The target was DHH42_05930, a UPF0102 family protein from Eubacteriales, or possibly one domain of it. Its binding site spanned helices, strands and loops, including the end of the chain. The binder was a 121-residue nanobody, numbered sequentially rather than by an antibody scheme. All structures and binding effects here were predicted by computer, not measured.

Target sequence: MRAEGIRGESLAEGYLKSKGYKIIGRNEKLMGIEVDLIATAPDGDVCFIEVKSRTTYSYGYALEAVTPAKIARYKRFINLYTQIHRLYDKTLRIDVIAVSGDDVEHIENVGG

Starting nanobody: EVQLVESGGGLVQAGGSLRLSCAASGRTSGIDSMGWFRQAPGKERTFVARIQIDDDITYYADSVKGRFTISRDNAKNTVYLQMNSLKPEDTAIYYCAAQLQKGWRIYRWYWGQGTQVTVSS

Predicted structure:
Amino acid sequence: MRAEGIRGESLAEGYLKSKGYKIIGRNEKLMGIEVDLIATAPDGDVCFIEVKSRTTYSYGYALEAVTPAKIARYKRFINLYTQIHRLYDKTLRIDVIAVSGDDVEHIENVGG
Amino acid sequence: EVQLVESGGGLVQAGGSLRLSCAASGRTSGIDSMGWFRQAPGKERTFVARIQIDDDITYYADSVKGRFTISRDNAKNTVYLQMNSLKPEDTAIYYCAAQLQKGWRIYRWYWGQGTQVTVSS
């Protein structure tokens, strides 16, 4: 694992914990799809989180990096993950955390 | 609201077949997936099958693979569960289910009232 990726994920994890999230998965792989972090939000939602470590997230770049194709891949992951962990009574969402230096921006459910 | 109406349940002998139907009505534009869950006496409700509305990708519980087939009518918000080679352990209340999606949020499953399927030996 590259040092920049490890640092970015560690910052994202620390940020989420500081906001009351509980980390329940890291670098989970199913059907050849990897999700960086999986966490339970304080409201009970289960979040499937893409971590982006780039200076290019300004002007909505973080949002543009999550394409319809990537959303579809995440949905396939989520459907199987839900079956394995019996998450049928939970609302699920896909979130992005953008990391630039030490700055962390959490972008929740942006597709609206 | 989304309303789910099941039909097709009944009594059938082991080895037999049964076809369940479920029509969704009301606010159906947000439905991402439809499917079936079941609850045997004294047990938790468990997943049976799901179909995604926009690409028809299907998922099955291991216990029903090869015996059950989920399908839908593209012109209507109706899903079917074809149940073949039925076994006594398939006896349960079968619930039609829908999962809505808005943006990147995928909501919890909603269930209908259920229809009884009884498989006798």

At the start, the nanobody's CDR1 and CDR2 met the target's helical Lys75 and Asn79, its framework covered target Tyr88, and CDR3 ran along the target strand around Leu92. Every change below was made in the nanobody.

## Mutant 1: R108P

Arg108, in CDR3, lay against the target's Asp89 and Lys90. With proline there, predicted binding improved, and this became the working design. Both contacts remained, although binder Ile106 lost its packing on target Leu92. Proline may have stiffened the loop in a suitable shape.

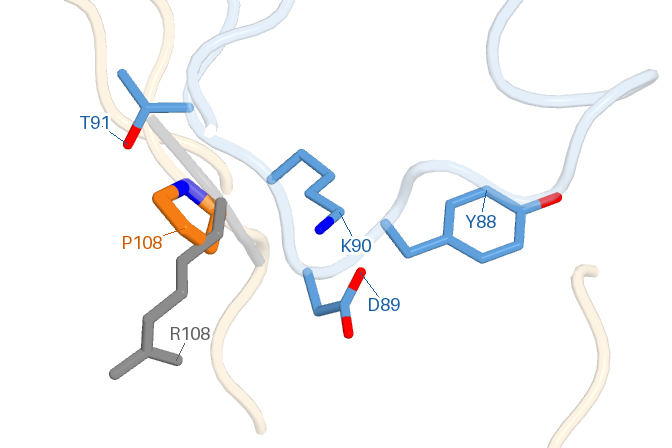
R108P beside target Tyr88, Asp89, Lys90 and Thr91, with the old side chain gray, the new one orange and the target's residues blue. Dashes in these pictures mark polar contacts in a single prediction; only those that persist from model to model count as bonds in the text.

## Mutant 2: R50G/P108M

Arg50, in CDR2, hydrogen-bonded to and packed against target Asn79, while Pro108 touched target Asp89 and Lys90. The mutant badly underperformed in silico. No reliable binding arrangement emerged, and either more flexible replacement could have been responsible.

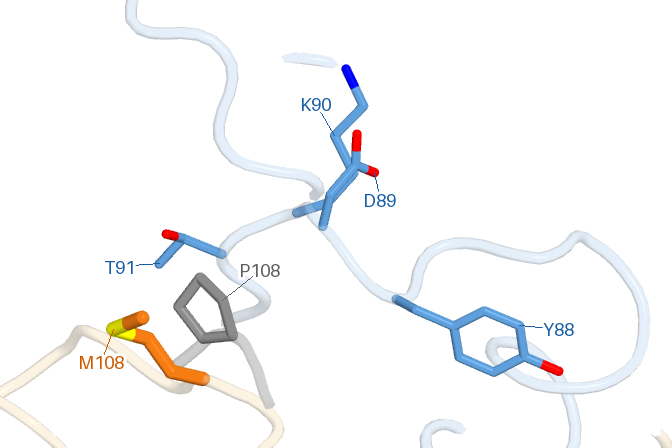
P108M near target Tyr88, Asp89, Lys90 and Thr91.

## Mutant 3: G103R/P108G

Gly103, in CDR3, only grazed the target's Gly111 and Gly112, and Pro108 rested on the target's Asp89 loop. Predicted affinity was far lower. The complex could not be modelled with confidence, perhaps because moving the glycine altered where CDR3 could bend.

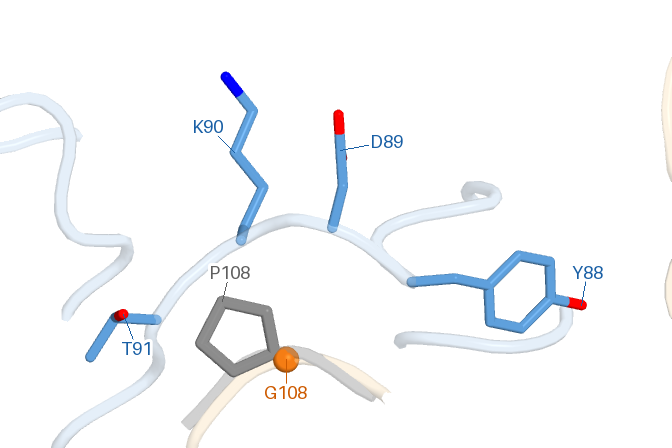
P108G beside target Asp89, Lys90 and their neighbors.

## Mutant 4: Q101D

Gln101, in CDR3, made a hydrogen bond to target Lys75. Aspartate brought a large predicted loss. It formed a salt bridge with that lysine, but binder Tyr59 lost its packing on target Asn79 and Leu80, and binder Tyr60 its backbone hydrogen bond to target Gln83. The shorter side chain may have gained its charge pair by shifting the wider interface.

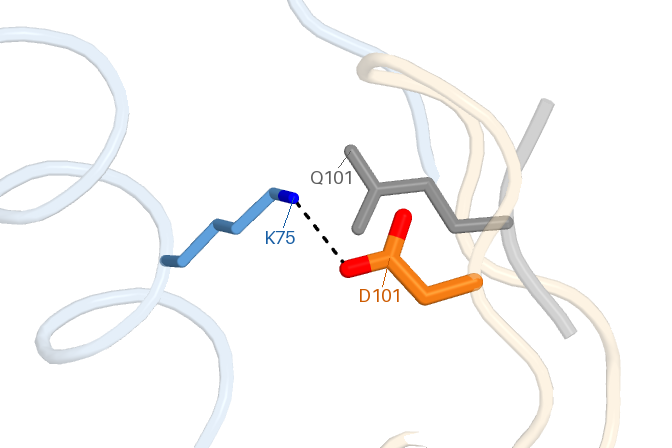
Q101D with target Lys75.

## Mutant 5: Y59T/P108I

Tyr59, in CDR2, packed on target Asn79 and Leu80, and Pro108 on target Asp89 and Lys90. Predicted binding was sharply reduced. With no dependable model of the complex, the effects of shortening the tyrosine and removing the proline could not be separated.

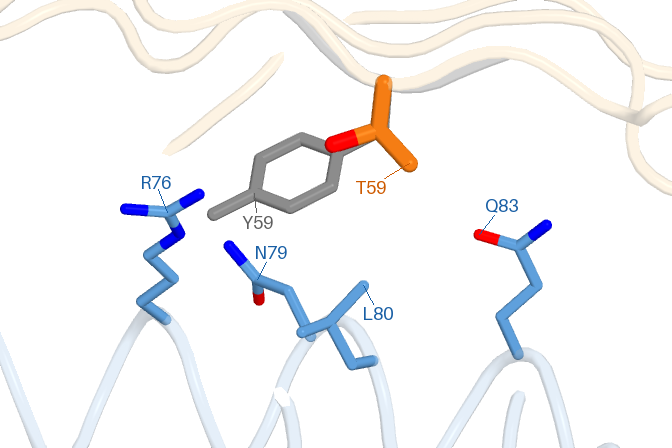
Y59T, laid onto the earlier design's pose, near target Arg76, Asn79, Leu80 and Gln83.

## Mutant 6: G103P/P108M

Gly103 brushed the end of the target chain, and Pro108 sat against the target's Asp89 loop. This pair fell far short of the working design in silico. Its placement was uncertain. Proline may have forbidden a bend that glycine allowed, though methionine at 108 was also present in mutant 2.

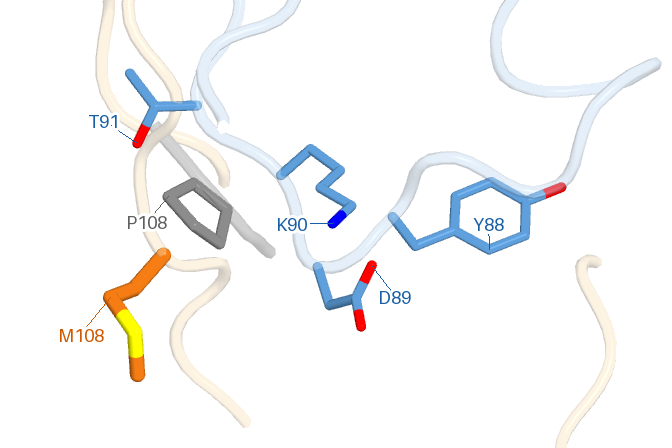
P108M, laid onto the earlier design's pose, by target Tyr88 through Thr91.

## Mutant 7: G103S/W104S

Beside the lightly touching Gly103, CDR3's Trp104 packed on target Ile71, Ile94, Val110 and Gly111 and made a backbone hydrogen bond with Ile94. The serines produced a steep predicted loss. Ser103 still made little contact, while Ser104 bonded to the backbone of target Asn109 and left both isoleucines. Binder Asp32 also lost its salt bridge to target Lys75, and Tyr59 its packing, suggesting that the disturbance spread beyond CDR3.

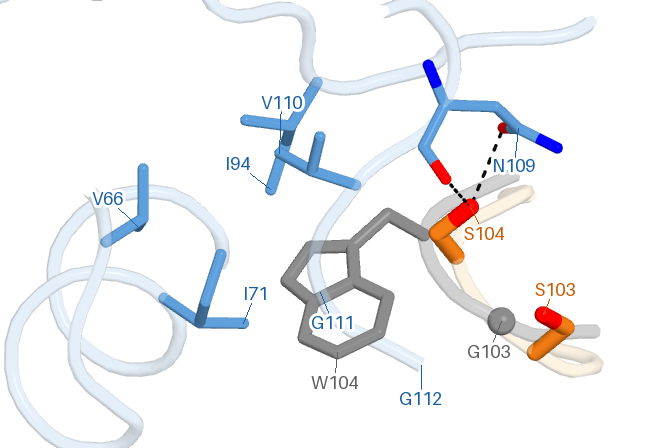
W104S and G103S near target Ile71, Ile94 and Asn109 through Gly112.

## Mutant 8: W104Y/P108R

Trp104 covered the target's hydrophobic Ile71 and Ile94, and Pro108 met target Asp89 and Lys90. Predicted affinity dropped greatly, and no convincing complex was found. Since the starting nanobody had formed a modelled interface with Arg108, tyrosine was the likelier cause, perhaps because its ring and hydroxyl fitted this patch poorly.

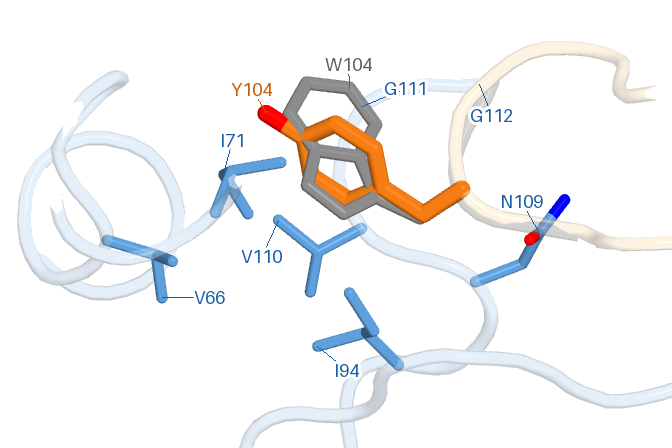
W104Y near target Val66, Ile71, Ile94 and Val110.

## Mutant 9: Y59M/I106N

Tyr59 lay on target Asn79 and Leu80, while CDR3's Ile106 packed on target Ile78 and bonded backbone to backbone with Leu92. Predicted binding was much reduced. No trustworthy arrangement resulted. A polar amide plausibly suited those greasy neighbors poorly, but the methionine may have contributed.

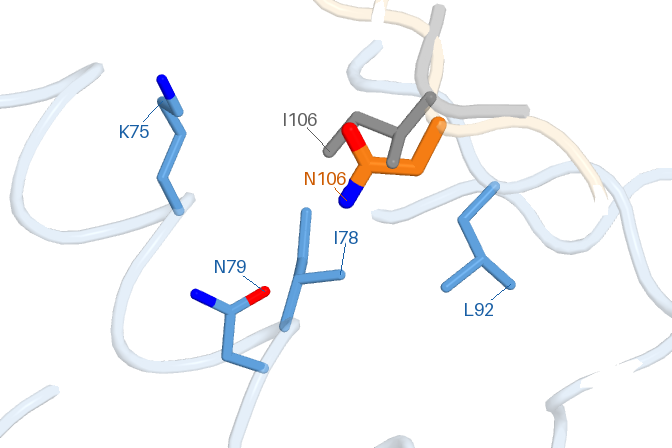
I106N among target Lys75, Ile78, Asn79 and Leu92.

## Mutant 10: R105F/P108T

Arg105, in CDR3, formed a salt bridge with target Asp45, packed on Thr91 and bonded through its backbone to Asn109, while lying near the like-charged Arg93. Pro108 touched the target's Asp89 loop. The mutant underperformed by a wide margin in silico and had no well-defined position. Phenylalanine could not supply the salt bridge, although losing the proline might also have mattered.

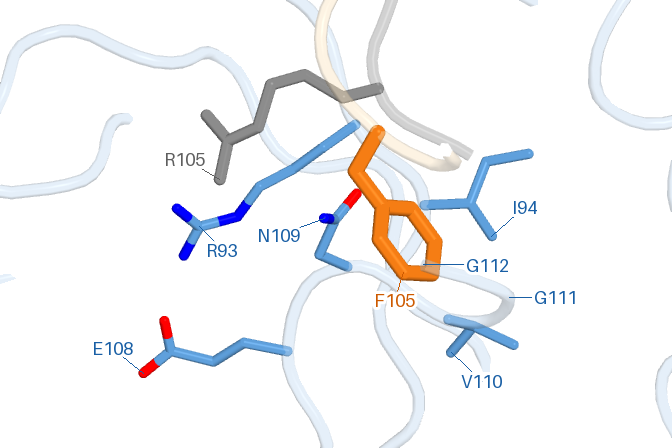
R105F, laid onto the earlier design's pose, near target Arg93, Glu108 and Asn109.

## Mutant 11: Y59N/W104N

Tyr59 packed on target Asn79 and Leu80, and Trp104 on target Ile71, Ile94, Val110 and Gly111. Two asparagines gave a predicted gain, and the mutant became the working design. Asn59 only skimmed target Asn79 and Gln83. Asn104 kept the backbone bond with target Ile94 and packed on Ile94, Asn109 and Val110. These contacts did not readily explain the gain.

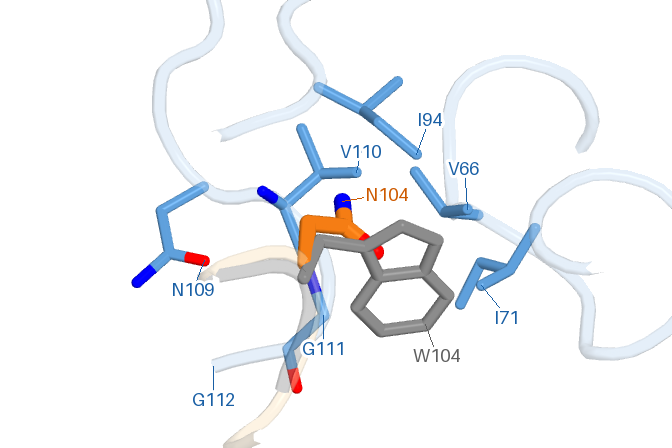
W104N near target Ile71, Ile94, Asn109 and Val110.

## Mutant 12: Y107R/P108F

In CDR3, Tyr107 rested on target Thr91, and Pro108 now touched target Asp89, Lys90 and Thr91. A large predicted loss followed. The complex was too uncertain to interpret, though added charge near target Lys90 or a reshaped loop could have been the cause.

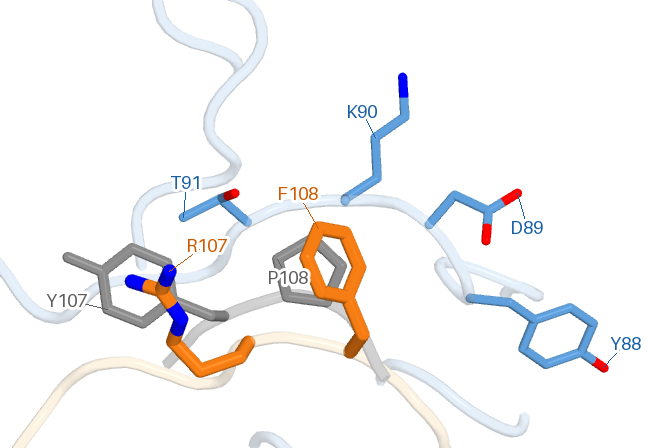
P108F and Y107R beside target Tyr88, Asp89, Lys90 and Thr91.

## Mutant 13: D32Y/N59Y

Asp32, in CDR1, made a salt bridge with target Lys75, and Asn59 scarcely reached target Asn79 and Gln83. Predicted affinity was higher, making this the working design. Both tyrosines hydrogen-bonded to target Asn79 and packed on it, with Tyr32 also covering Lys75 and Tyr59 covering Leu80. Together they apparently outweighed the loss of the salt bridge, Gln101's bond to target Lys75 and Asn104's backbone bond to target Ile94.

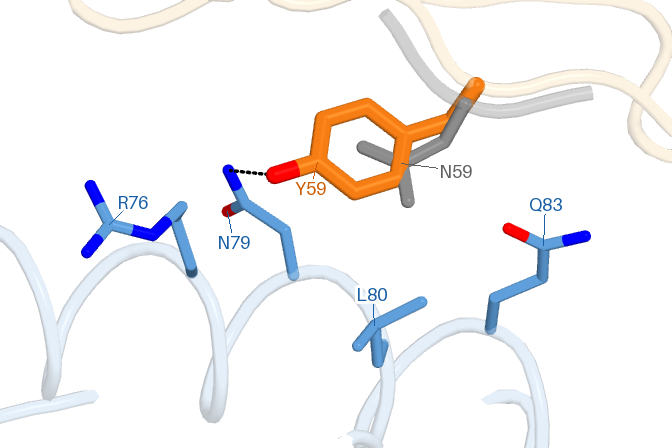
N59Y near target Arg76, Asn79, Leu80 and Gln83.

## Mutant 14: G103L/I106A

Gly103 just reached target Gly112, while Ile106 packed on target Ile78 and Leu92 and bonded to the latter's backbone. Predicted binding fell steeply. No credible complex was obtained. Alanine may have left a hydrophobic gap, or leucine may have strained the loop.

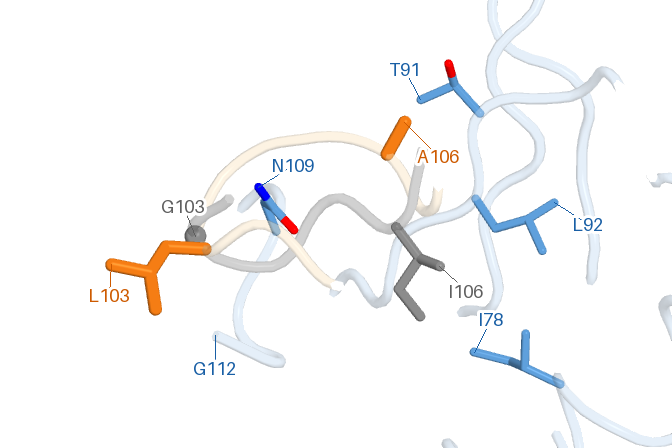
I106A and G103L with target Ile78, Thr91, Leu92, Asn109 and Gly112.

## Mutant 15: R50Y

Arg50 still packed on and hydrogen-bonded to target Asn79. With tyrosine, the design greatly underperformed in silico. The ring packed on target Asn79 and Gln83 without that bond. Binder Phe47 lost its contact with target Tyr88, and binder Tyr59 and Tyr60 lost their bonds to the target helix, suggesting that the bulky ring displaced its neighbors.

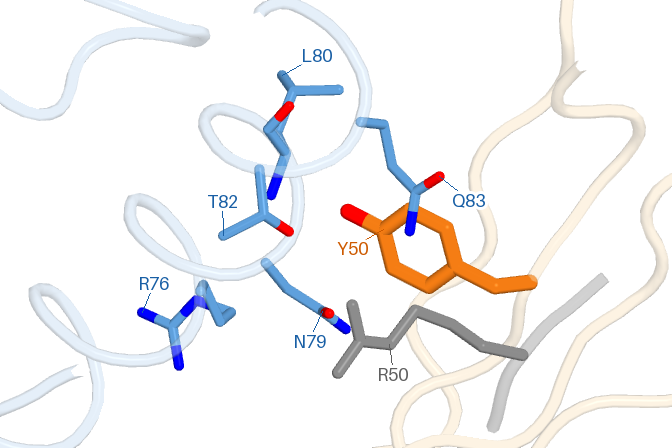
R50Y near target Asn79, Leu80, Thr82 and Gln83.

## Mutant 16: R50H/N104W

Arg50 bonded to target Asn79, while Asn104 packed on target Asn109 and Val110 and bonded to the latter's backbone. This mutant outperformed the working design in silico and replaced it. His50 packed on Asn79 without a hydrogen bond. The restored Trp104 reached target Leu63, Val66, Ile71, Ile94 and Val96, and made backbone bonds with Ile94 and Asn109. Binder Tyr32 and Gln101 gained bonds to target Lys75, and Lys102 met target Gly111. Fuller hydrophobic burial probably helped, though neither change was tested alone.

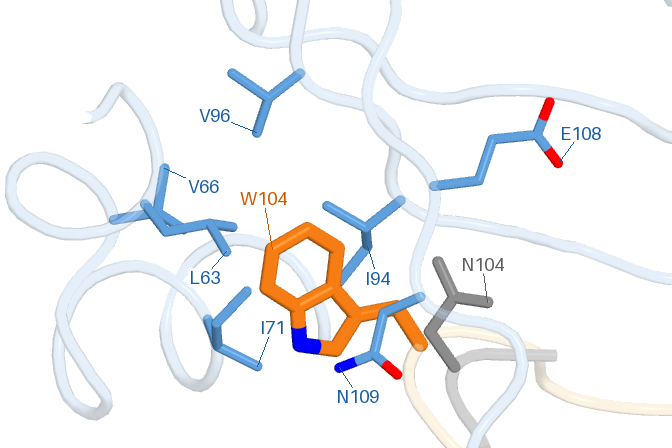
N104W among target Leu63, Val66, Ile71, Ile94, Val96 and Asn109.

## Mutant 17: Y32S/W104F

Tyr32 packed on and bonded to target Lys75 and Asn79, and Trp104 filled the target's hydrophobic pocket. Predicted affinity was much lower. Ser32 made no lasting contact. Phe104 retained target Ile71 and Ile94 but lost Leu63, Val66, Val96 and both backbone bonds. Shrinking both side chains seemed to loosen two regions at once.

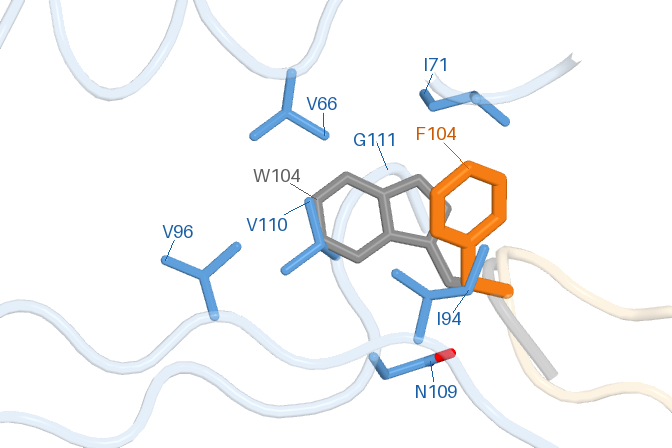
W104F near target Val66, Ile71, Ile94, Val96 and Val110.

## Mutant 18: G103D/R105N

Gly103 lightly touched target Asn109 through Gly111, and Arg105 now formed salt bridges with target Asp45 and Glu108. The predicted loss was large. Asp103 hardly met the target, and Asn105 packed only on target Thr91. Removing a positive charge and adding a negative one near these acidic residues probably hurt.

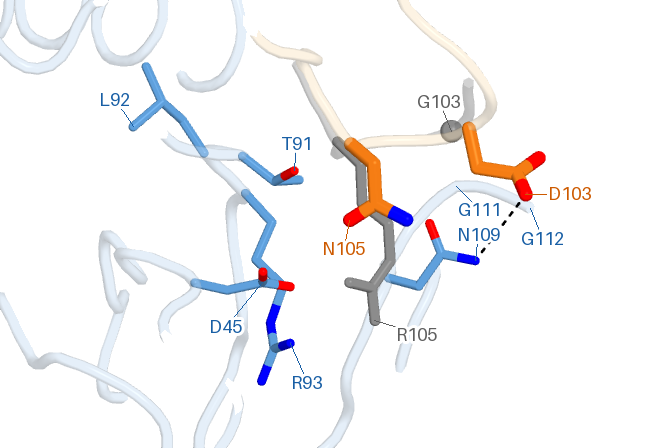
R105N and G103D near target Asp45, Thr91, Arg93 and Asn109.

## What the target favored

The best design was mutant 16, which carried D32Y/R50H/R108P relative to the start. It far outperformed the starting nanobody in silico, with a confidently modelled interface.

Final nanobody: EVQLVESGGGLVQAGGSLRLSCAASGRTSGIYSMGWFRQAPGKERTFVAHIQIDDDITYYADSVKGRFTISRDNAKNTVYLQMNSLKPEDTAIYYCAAQLQKGWRIYPWYWGQGTQVTVSS

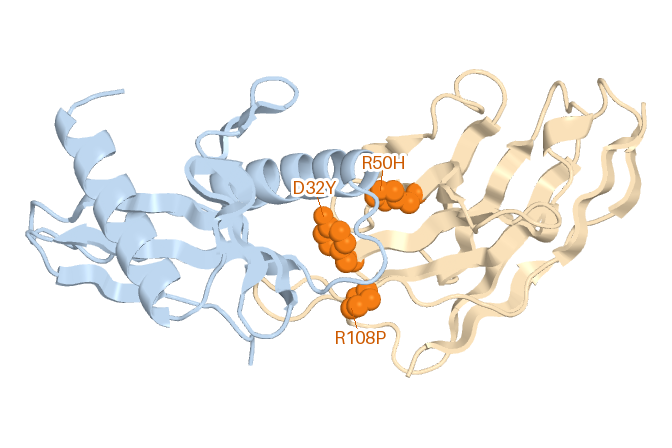
The final complex, with the target pale blue, the binder pale orange and side chains that differ from the start as orange spheres.

Against the target's Lys75 and Asn79 helix, the predictions favored side chains that both pack and hydrogen-bond, with tyrosines at binder positions 32 and 59, supported by Gln52, Gln101 and a compact His50. Framework Phe37 and Phe47, along with CDR3's Trp109, covered target Tyr88 in the final model, though none was varied.

In CDR3, the predictions favored tryptophan at 104 for the hydrophobic pocket, although asparagine was tolerated. They also favored a positive Arg105 facing target Asp45 and Glu108, a hydrophobic Ile106 against target Ile78, and proline at 108, with the loop's backbone bonded to target Tyr88, Leu92 and Ile94.

The clearest changes to avoid were aspartate at 101 and tyrosine at 50, each computed to be harmful on its own. Replacing Gly103, Arg105, Ile106, Tyr107 or Pro108, or placing serine, tyrosine or phenylalanine at 104, also accompanied large predicted losses, but those changes came in pairs, so their individual costs remained uncertain.